Interviewer: The target is a gammaproteobacterial 2-amino-4-hydroxy-6-hydroxymethyldihydropteridine pyrophosphokinase: MNKVYIGLGSNLKTPAQQLRQAIASIRLIPNMQLIAVSPFYGSSAVGPGQQPDYVNAAALLHTTLDAHSVLDELQAIEQGQGRIRGPEQWVPRTLDLDILLFNNDVISTQRLQVPHPRARERNFVLQPLLDLNAALLLPDGTSVAALLAATSKQGLWPLPDDTTEA

The starting minibinder is: RRKEEFREQLKKLTPEELEEFFRLFPLAYEYFNSDDDDDDDDEYYRFFLFFYAHLLRNYVRRVRRQRAARQ

Predicted starting complex, target first:
Amino acid sequence: MNKVYIGLGSNLKTPAQQLRQAIASIRLIPNMQLIAVSPFYGSSAVGPGQQPDYVNAAALLHTTLDAHSVLDELQAIEQGQGRIRGPEQWVPRTLDLDILLFNNDVISTQRLQVPHPRARERNFVLQPLLDLNAALLLPDGTSVAALLAATSKQGLWPLPDDTTEA
Amino acid sequence: RRKEEFREQLKKLTPEELEEFFRLFPLAYEYFNSDDDDDDDDEYYRFFLFFYAHLLRNYVRRVRRQRAARQ
Repeated sequence: MNKVYIGLGSNLKTPAQQLRQAIASIRLIPNMQLIAVSPFYGSSAVGPGQQPDYVNAAALLHTTLDAHSVLDELQAIEQGQGRIRGPEQWVPRTLDLDILLFNNDVISTQRLQVPHPRARERNFVLQPLLDLNAALLLPDGTSVAALLAATSKQGLWPLPDDTTEA
Repeated sequence: RRKEEFREQLKKLTPEELEEFFRLFPLAYEYFNSDDDDDDDDEYYRFFLFFYAHLLRNYVRRVRRQRAARQ
């Protein structure tokens, strides 16, 4: 049984709804058990240009699937949620589902880097992970709590508890 | 034809289960009610049909297990 942490993010007009639909899809994947979902957070977009605020969360899964099979399932969900507008116009939506940790493994293939390479510096990844496991360590032994303490406290805010129901 | 399979799976749900499924997956509702004139030429539409039919089949399995557990 593999222990998998994933990150969820969306910055569309209804980003919390995107995360709720993704969570509902994950609950229906055969050979995968959703163990816990973190609170949802609002976060400020990083990088160049102006982007809408994100909603972010993390989830803990148990699965018999290997890491690339988990990636395949997550990518199918991302693609299936790419159309959310009304019947007159289909517009791709931004939904990001990332494998953050897979057991205590380090994975580096053309398709997949685990731990996720930018997780160490992102409060919107680290805070939800810590909510799922207060003692969480990266494979190299680094504490998620220590990493979070080293990030800026700005640009991250909790959302109401009822936004996490799926 | 593709919607026929989707329709057959929907008939296996109670009204309450049907409402829940479409609340969880509103895009499936939009698909079911859409005009299917473009379905053969659109790779997104073909993937959409496959993906949501798969979700519906899994949902039907889940609710049937829940009903059996209540007996």

Where do they meet?

Designer: On the target helices bearing Q21, A24, S25, L28 and A76 to G80, and the neighbouring strands bearing R83, I84, R85 and W90. The binder mainly presents its fourth helix and residues 24 to 27. All structures and outcomes here are computed, not measured, so real binding may differ.

Interviewer: Is F48W harmful or helpful to the complex?

Designer: Harmful, by prediction. Binder F48, in helix four, only grazes target G80, and with tryptophan the model finds no reliable placement. The larger ring may not fit.

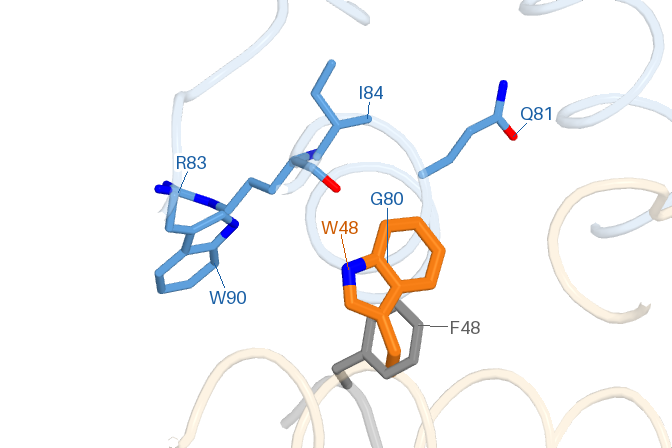
F48W near target G80, R83 and W90, with the old side chain gray, the new orange and target residues blue. Here and below, any dashes link polar atoms that lie close in one sampled model; the text follows the consensus of the predictions, so the two can differ.

Interviewer: Tell me whether F25H leaves binding better or worse.

Designer: Far worse, in the model. Binder F25 reaches from a loop onto target A24, S25 and L28. Histidine leaves the docking uncertain, perhaps because a smaller, polar ring suits this largely nonpolar patch poorly.

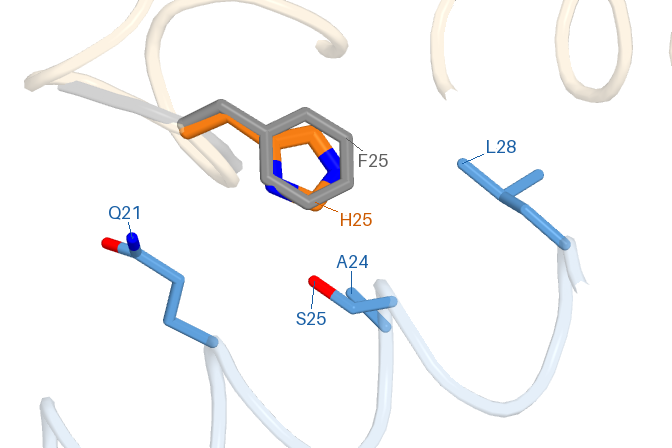
F25H beside target Q21, A24, S25 and L28.

Interviewer: Is binding better after F25Q+L27V+D42Q, or not?

Designer: It's predicted to be much worse, with no dependable arrangement. The binder gives up the F25 ring, shortens L27 against target I84, and neutralises D42 near target R83. I suspect the ring, given F25H, but the edits aren't separated.

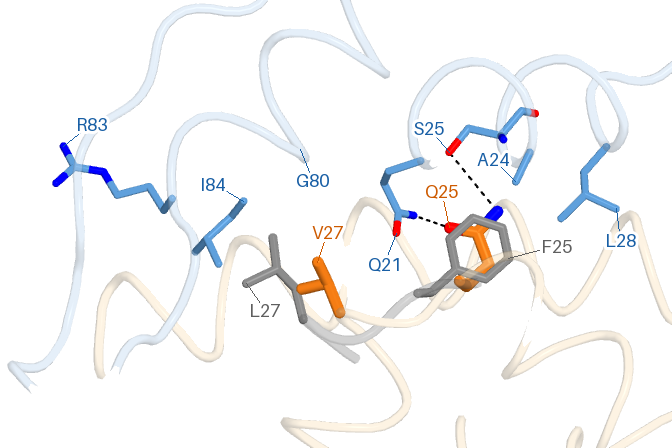
F25Q+L27V with target A24, S25, L28 and I84.

Interviewer: Would you expect F51R to help engage the target?

Designer: No, it should hinder engagement severely. Binder F51, in helix four, lies against target A76, I77 and G80. Arginine yields no convincing complex, plausibly because that surface cannot compensate a buried charge.

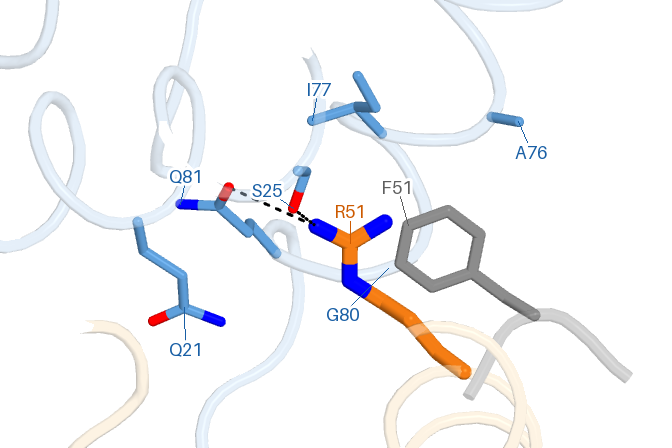
F51R facing target A76, I77 and G80.

Interviewer: What happens to affinity with N58R?

Designer: Predicted affinity rises, so this becomes the working design. In helix four, asparagine hydrogen-bonds to the backbone of target L28. Arginine gives that up but still rests on target L28 and P30, and forms a salt bridge with target E73. That pairing probably outweighs the lost bond and binder L55 slipping off target L28.

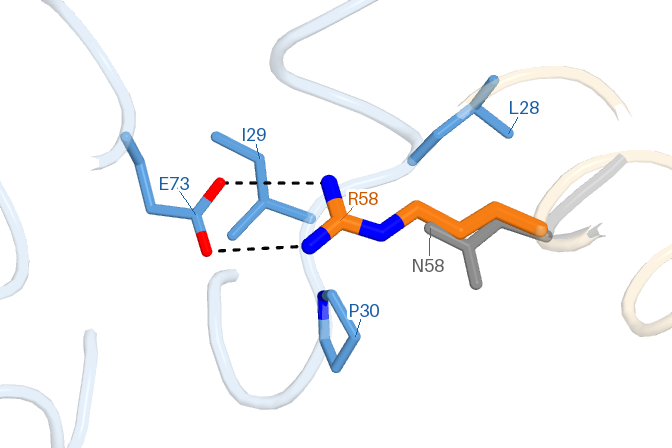
N58R with target L28, P30 and E73.

Interviewer: Does L27M+L55F+R58Q harm or help?

Designer: It's predicted to do great harm, and the mutant has no trustworthy placement. Glutamine cannot keep the salt bridge to target E73, and phenylalanine may crowd target S25. Binder L27 was only brushing target Q21 and Q81. No single edit can be blamed.

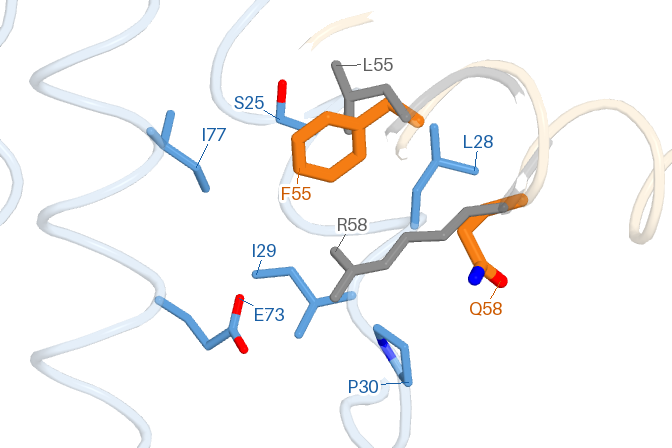
R58Q+L55F near target S25, L28, P30 and E73.

Interviewer: Better or worse with E5K+Y44E+Y59F?

Designer: Better, the model says, and all three edits are kept. Binder Y44, in helix four, touches target R83 and R85 and hydrogen-bonds to the R83 backbone; glutamate instead forms a salt bridge with R83. Binder residue 5 stays off the interface, and 59 still skims target L28. Elsewhere, binder P26 meets target Q17, and binder L27 gains packing and a backbone hydrogen bond with target Q21. The charge pair is a plausible cause, though not isolated.

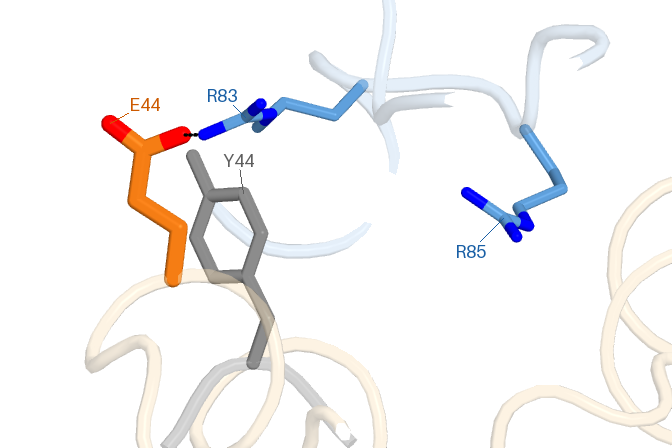
Y44E beside target R83 and R85.

Interviewer: Does R23E+E30D+Y45D improve binding?

Designer: No, the prediction is worse. Binder Y45 lies on target W90; aspartate keeps that contact, adds a hydrogen bond to it and pairs with target R85. Binder residues 23 and 30 lose faint contacts with target A166 and R85. The contacts don't explain the decline, though losing an aromatic ring might matter.

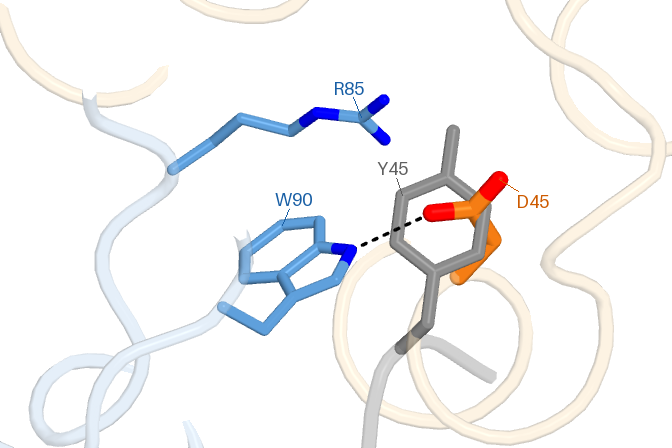
Y45D with target R85 and W90.

Interviewer: Should D36K+F59L+R62V help engagement?

Designer: No, I'd expect it to hinder. In the binder's acidic loop, D36 pairs with target R85, whereas lysine merely leans on target R85 and P87, and binder D38 takes over the pairing. Binder L59 and V62 both touch target L28, but valine loses arginine's hydrogen bond to the target R27 backbone. The charge reversal or that lost bond could be responsible.

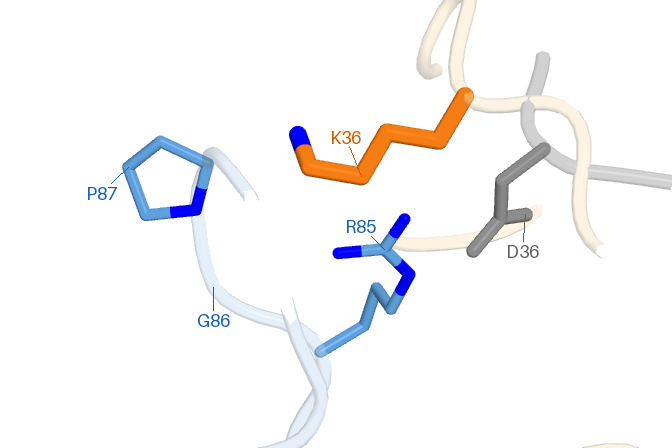
D36K near target R85 and P87.

Interviewer: How does affinity respond to D35E?

Designer: Computed affinity holds about steady. Neither acid at this binder loop position makes a lasting target contact, and the charge is unchanged. The working design keeps aspartate.

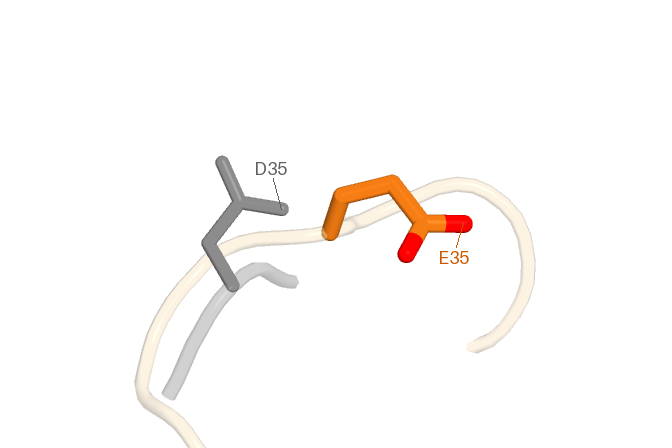
D35E, with no target residue close enough to draw.

Interviewer: Is F48A harmful or helpful?

Designer: Helpful, by prediction, and it joins the working design. By now binder F48 rests on target W90, while alanine only grazes target G80. Binder F59 settles onto target L28, but binder P26 and L27 let go of target Q17 and Q21. The contacts alone don't explain the gain; together with F48W, it suggests that this position prefers less bulk.

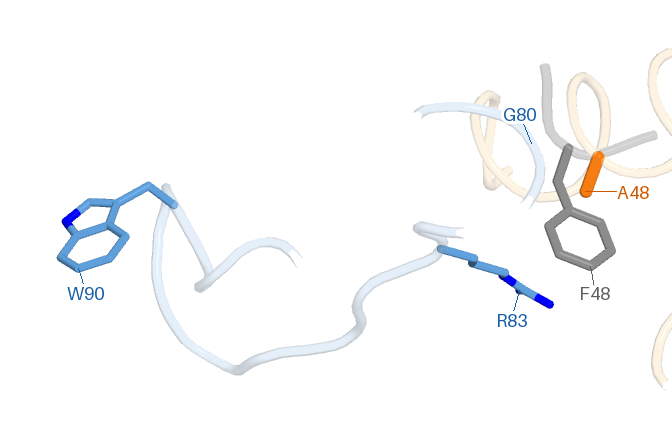
F48A near target G80, R83 and W90.

Interviewer: Tell me whether F25L makes binding better or worse.

Designer: Far worse, as modelled. Leucine keeps target Q21 and A24 but misses target S25 and L28, and binder P26 and L27 regaining their contacts doesn't rescue it. With the histidine and glutamine mutants, this suggests the patch needs a broad, nonpolar ring; hydrophobicity alone isn't enough.

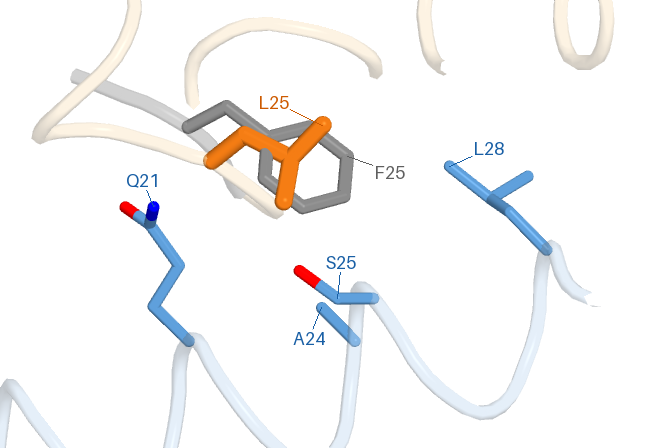
F25L against target Q21, A24, S25 and L28.

Interviewer: Is binding better after L24F+F47A+R62L?

Designer: No, predicted binding is worse. Binder F24 keeps target A24 and adds target A166, and binder P26 and L27 recover target Q17 and Q21. But alanine abandons the F47 ring's seat on target A76, Q79 and G80, and binder L62 loses the bond to the target R27 backbone. Those losses probably dominate.

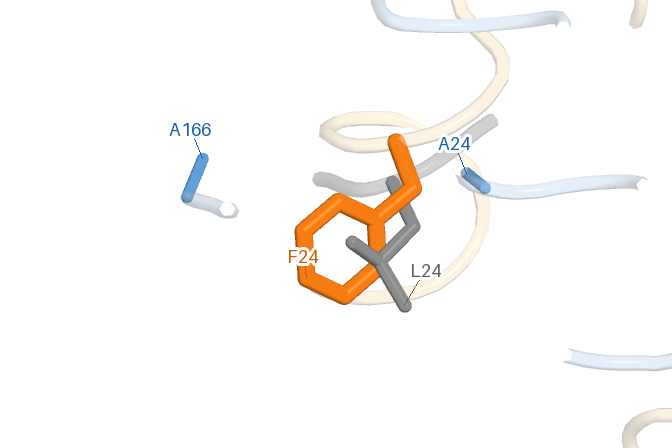
L24F beside target A24 and A166.

Interviewer: Would you expect Y31L+R46Q+L56I to help?

Designer: Yes, it should help, and all three edits carry forward. In helix three, binder Y31 hardly reaches target R83, whereas leucine packs against target W90, a good nonpolar partner. Binder residues 46 and 56 have no lasting target contact before or after. Binder P26 and L27 return to target Q17 and Q21, while binder F59 leaves target L28. The leucine is the likeliest contributor, but credit belongs to the set.

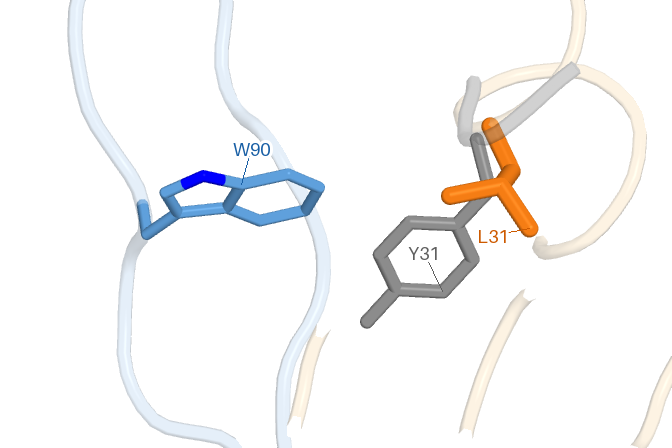
Y31L beside target W90, with the old binder overlaid on the new pose.

Interviewer: What happens to affinity with R62Q?

Designer: It's predicted to stay about level, so arginine remains. From helix four, glutamine also hydrogen-bonds to the target R27 backbone and touches target L28, although binder L27 and E30 lose target I84. A long hydrogen-bond donor seems to matter more than charge, which fits the valine and leucine mutants too.

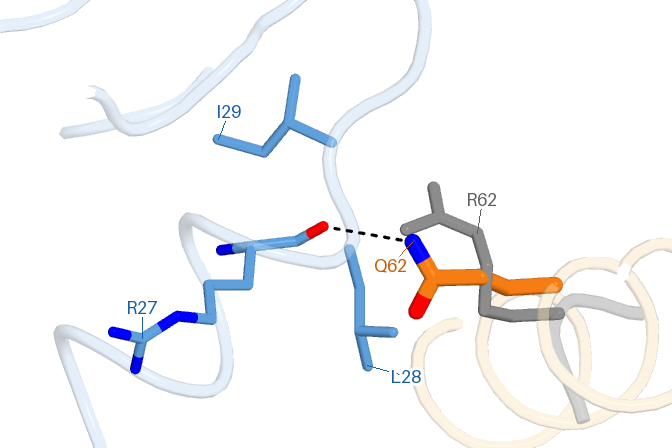
R62Q with target R27 and L28.

Interviewer: Does L27E+F50K+A53Y harm or help the complex?

Designer: It harms it, in the model. Binder L27, in helix three, nestles against target Q21, Q81 and I84; glutamate retains only a hydrogen bond to Q21. Binder F25, P26 and E30 also shed contacts, though binder F59 regains target L28. Binder residues 50 and 53 stay off the interface, so lost packing around 27 is the likelier cause, without being isolated.

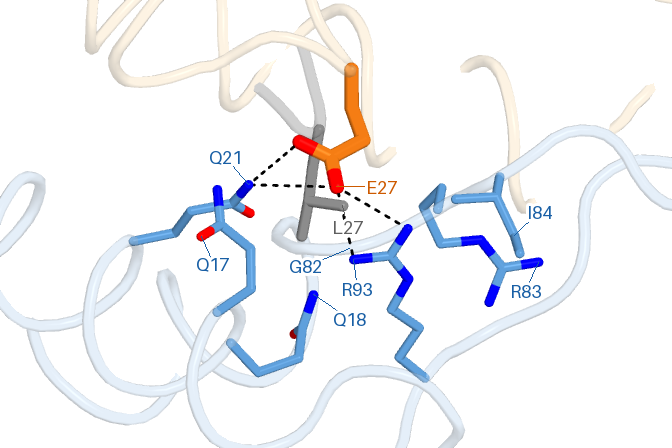
L27E near target Q17, Q21 and I84.

Interviewer: Which design is best overall?

Designer: The one with E5K+Y31L+Y44E+R46Q+F48A+L56I+N58R+Y59F. It has a confidently modelled interface and is predicted to bind far better than the start: RRKEKFREQLKKLTPEELEEFFRLFPLAYELFNSDDDDDDDDEEYQFALFFYAHLIRRFVRRVRRQRAARQ

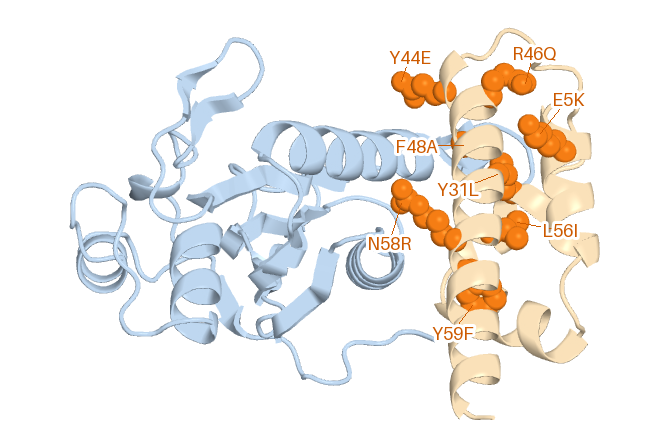
The final complex, with the target pale blue, the binder pale orange and side chains differing from the start as orange spheres.

Interviewer: What does this target want from a binder?

Designer: The predictions favor phenylalanine at binder 25, covering target A24, S25 and L28, and at 51, covering target A76, I77 and G80. They favor a small residue at binder 48, arginine at 58 to reach target E73, and arginine or glutamine at 62 for the target R27 backbone.

From combined edits, and so less certainly, they favor keeping binder F47 beside target G80, leucine at 27 against target Q21 and I84, and leucine at 31 and tyrosine at 45 against target W90. Acidic binder residues around 36 to 44 complement target R83 and R85.

They argue against polar or smaller replacements for binder F25, charge at 51 and extra bulk at 48. And a new contact is no guarantee: several mutants gain one and are still predicted to bind worse.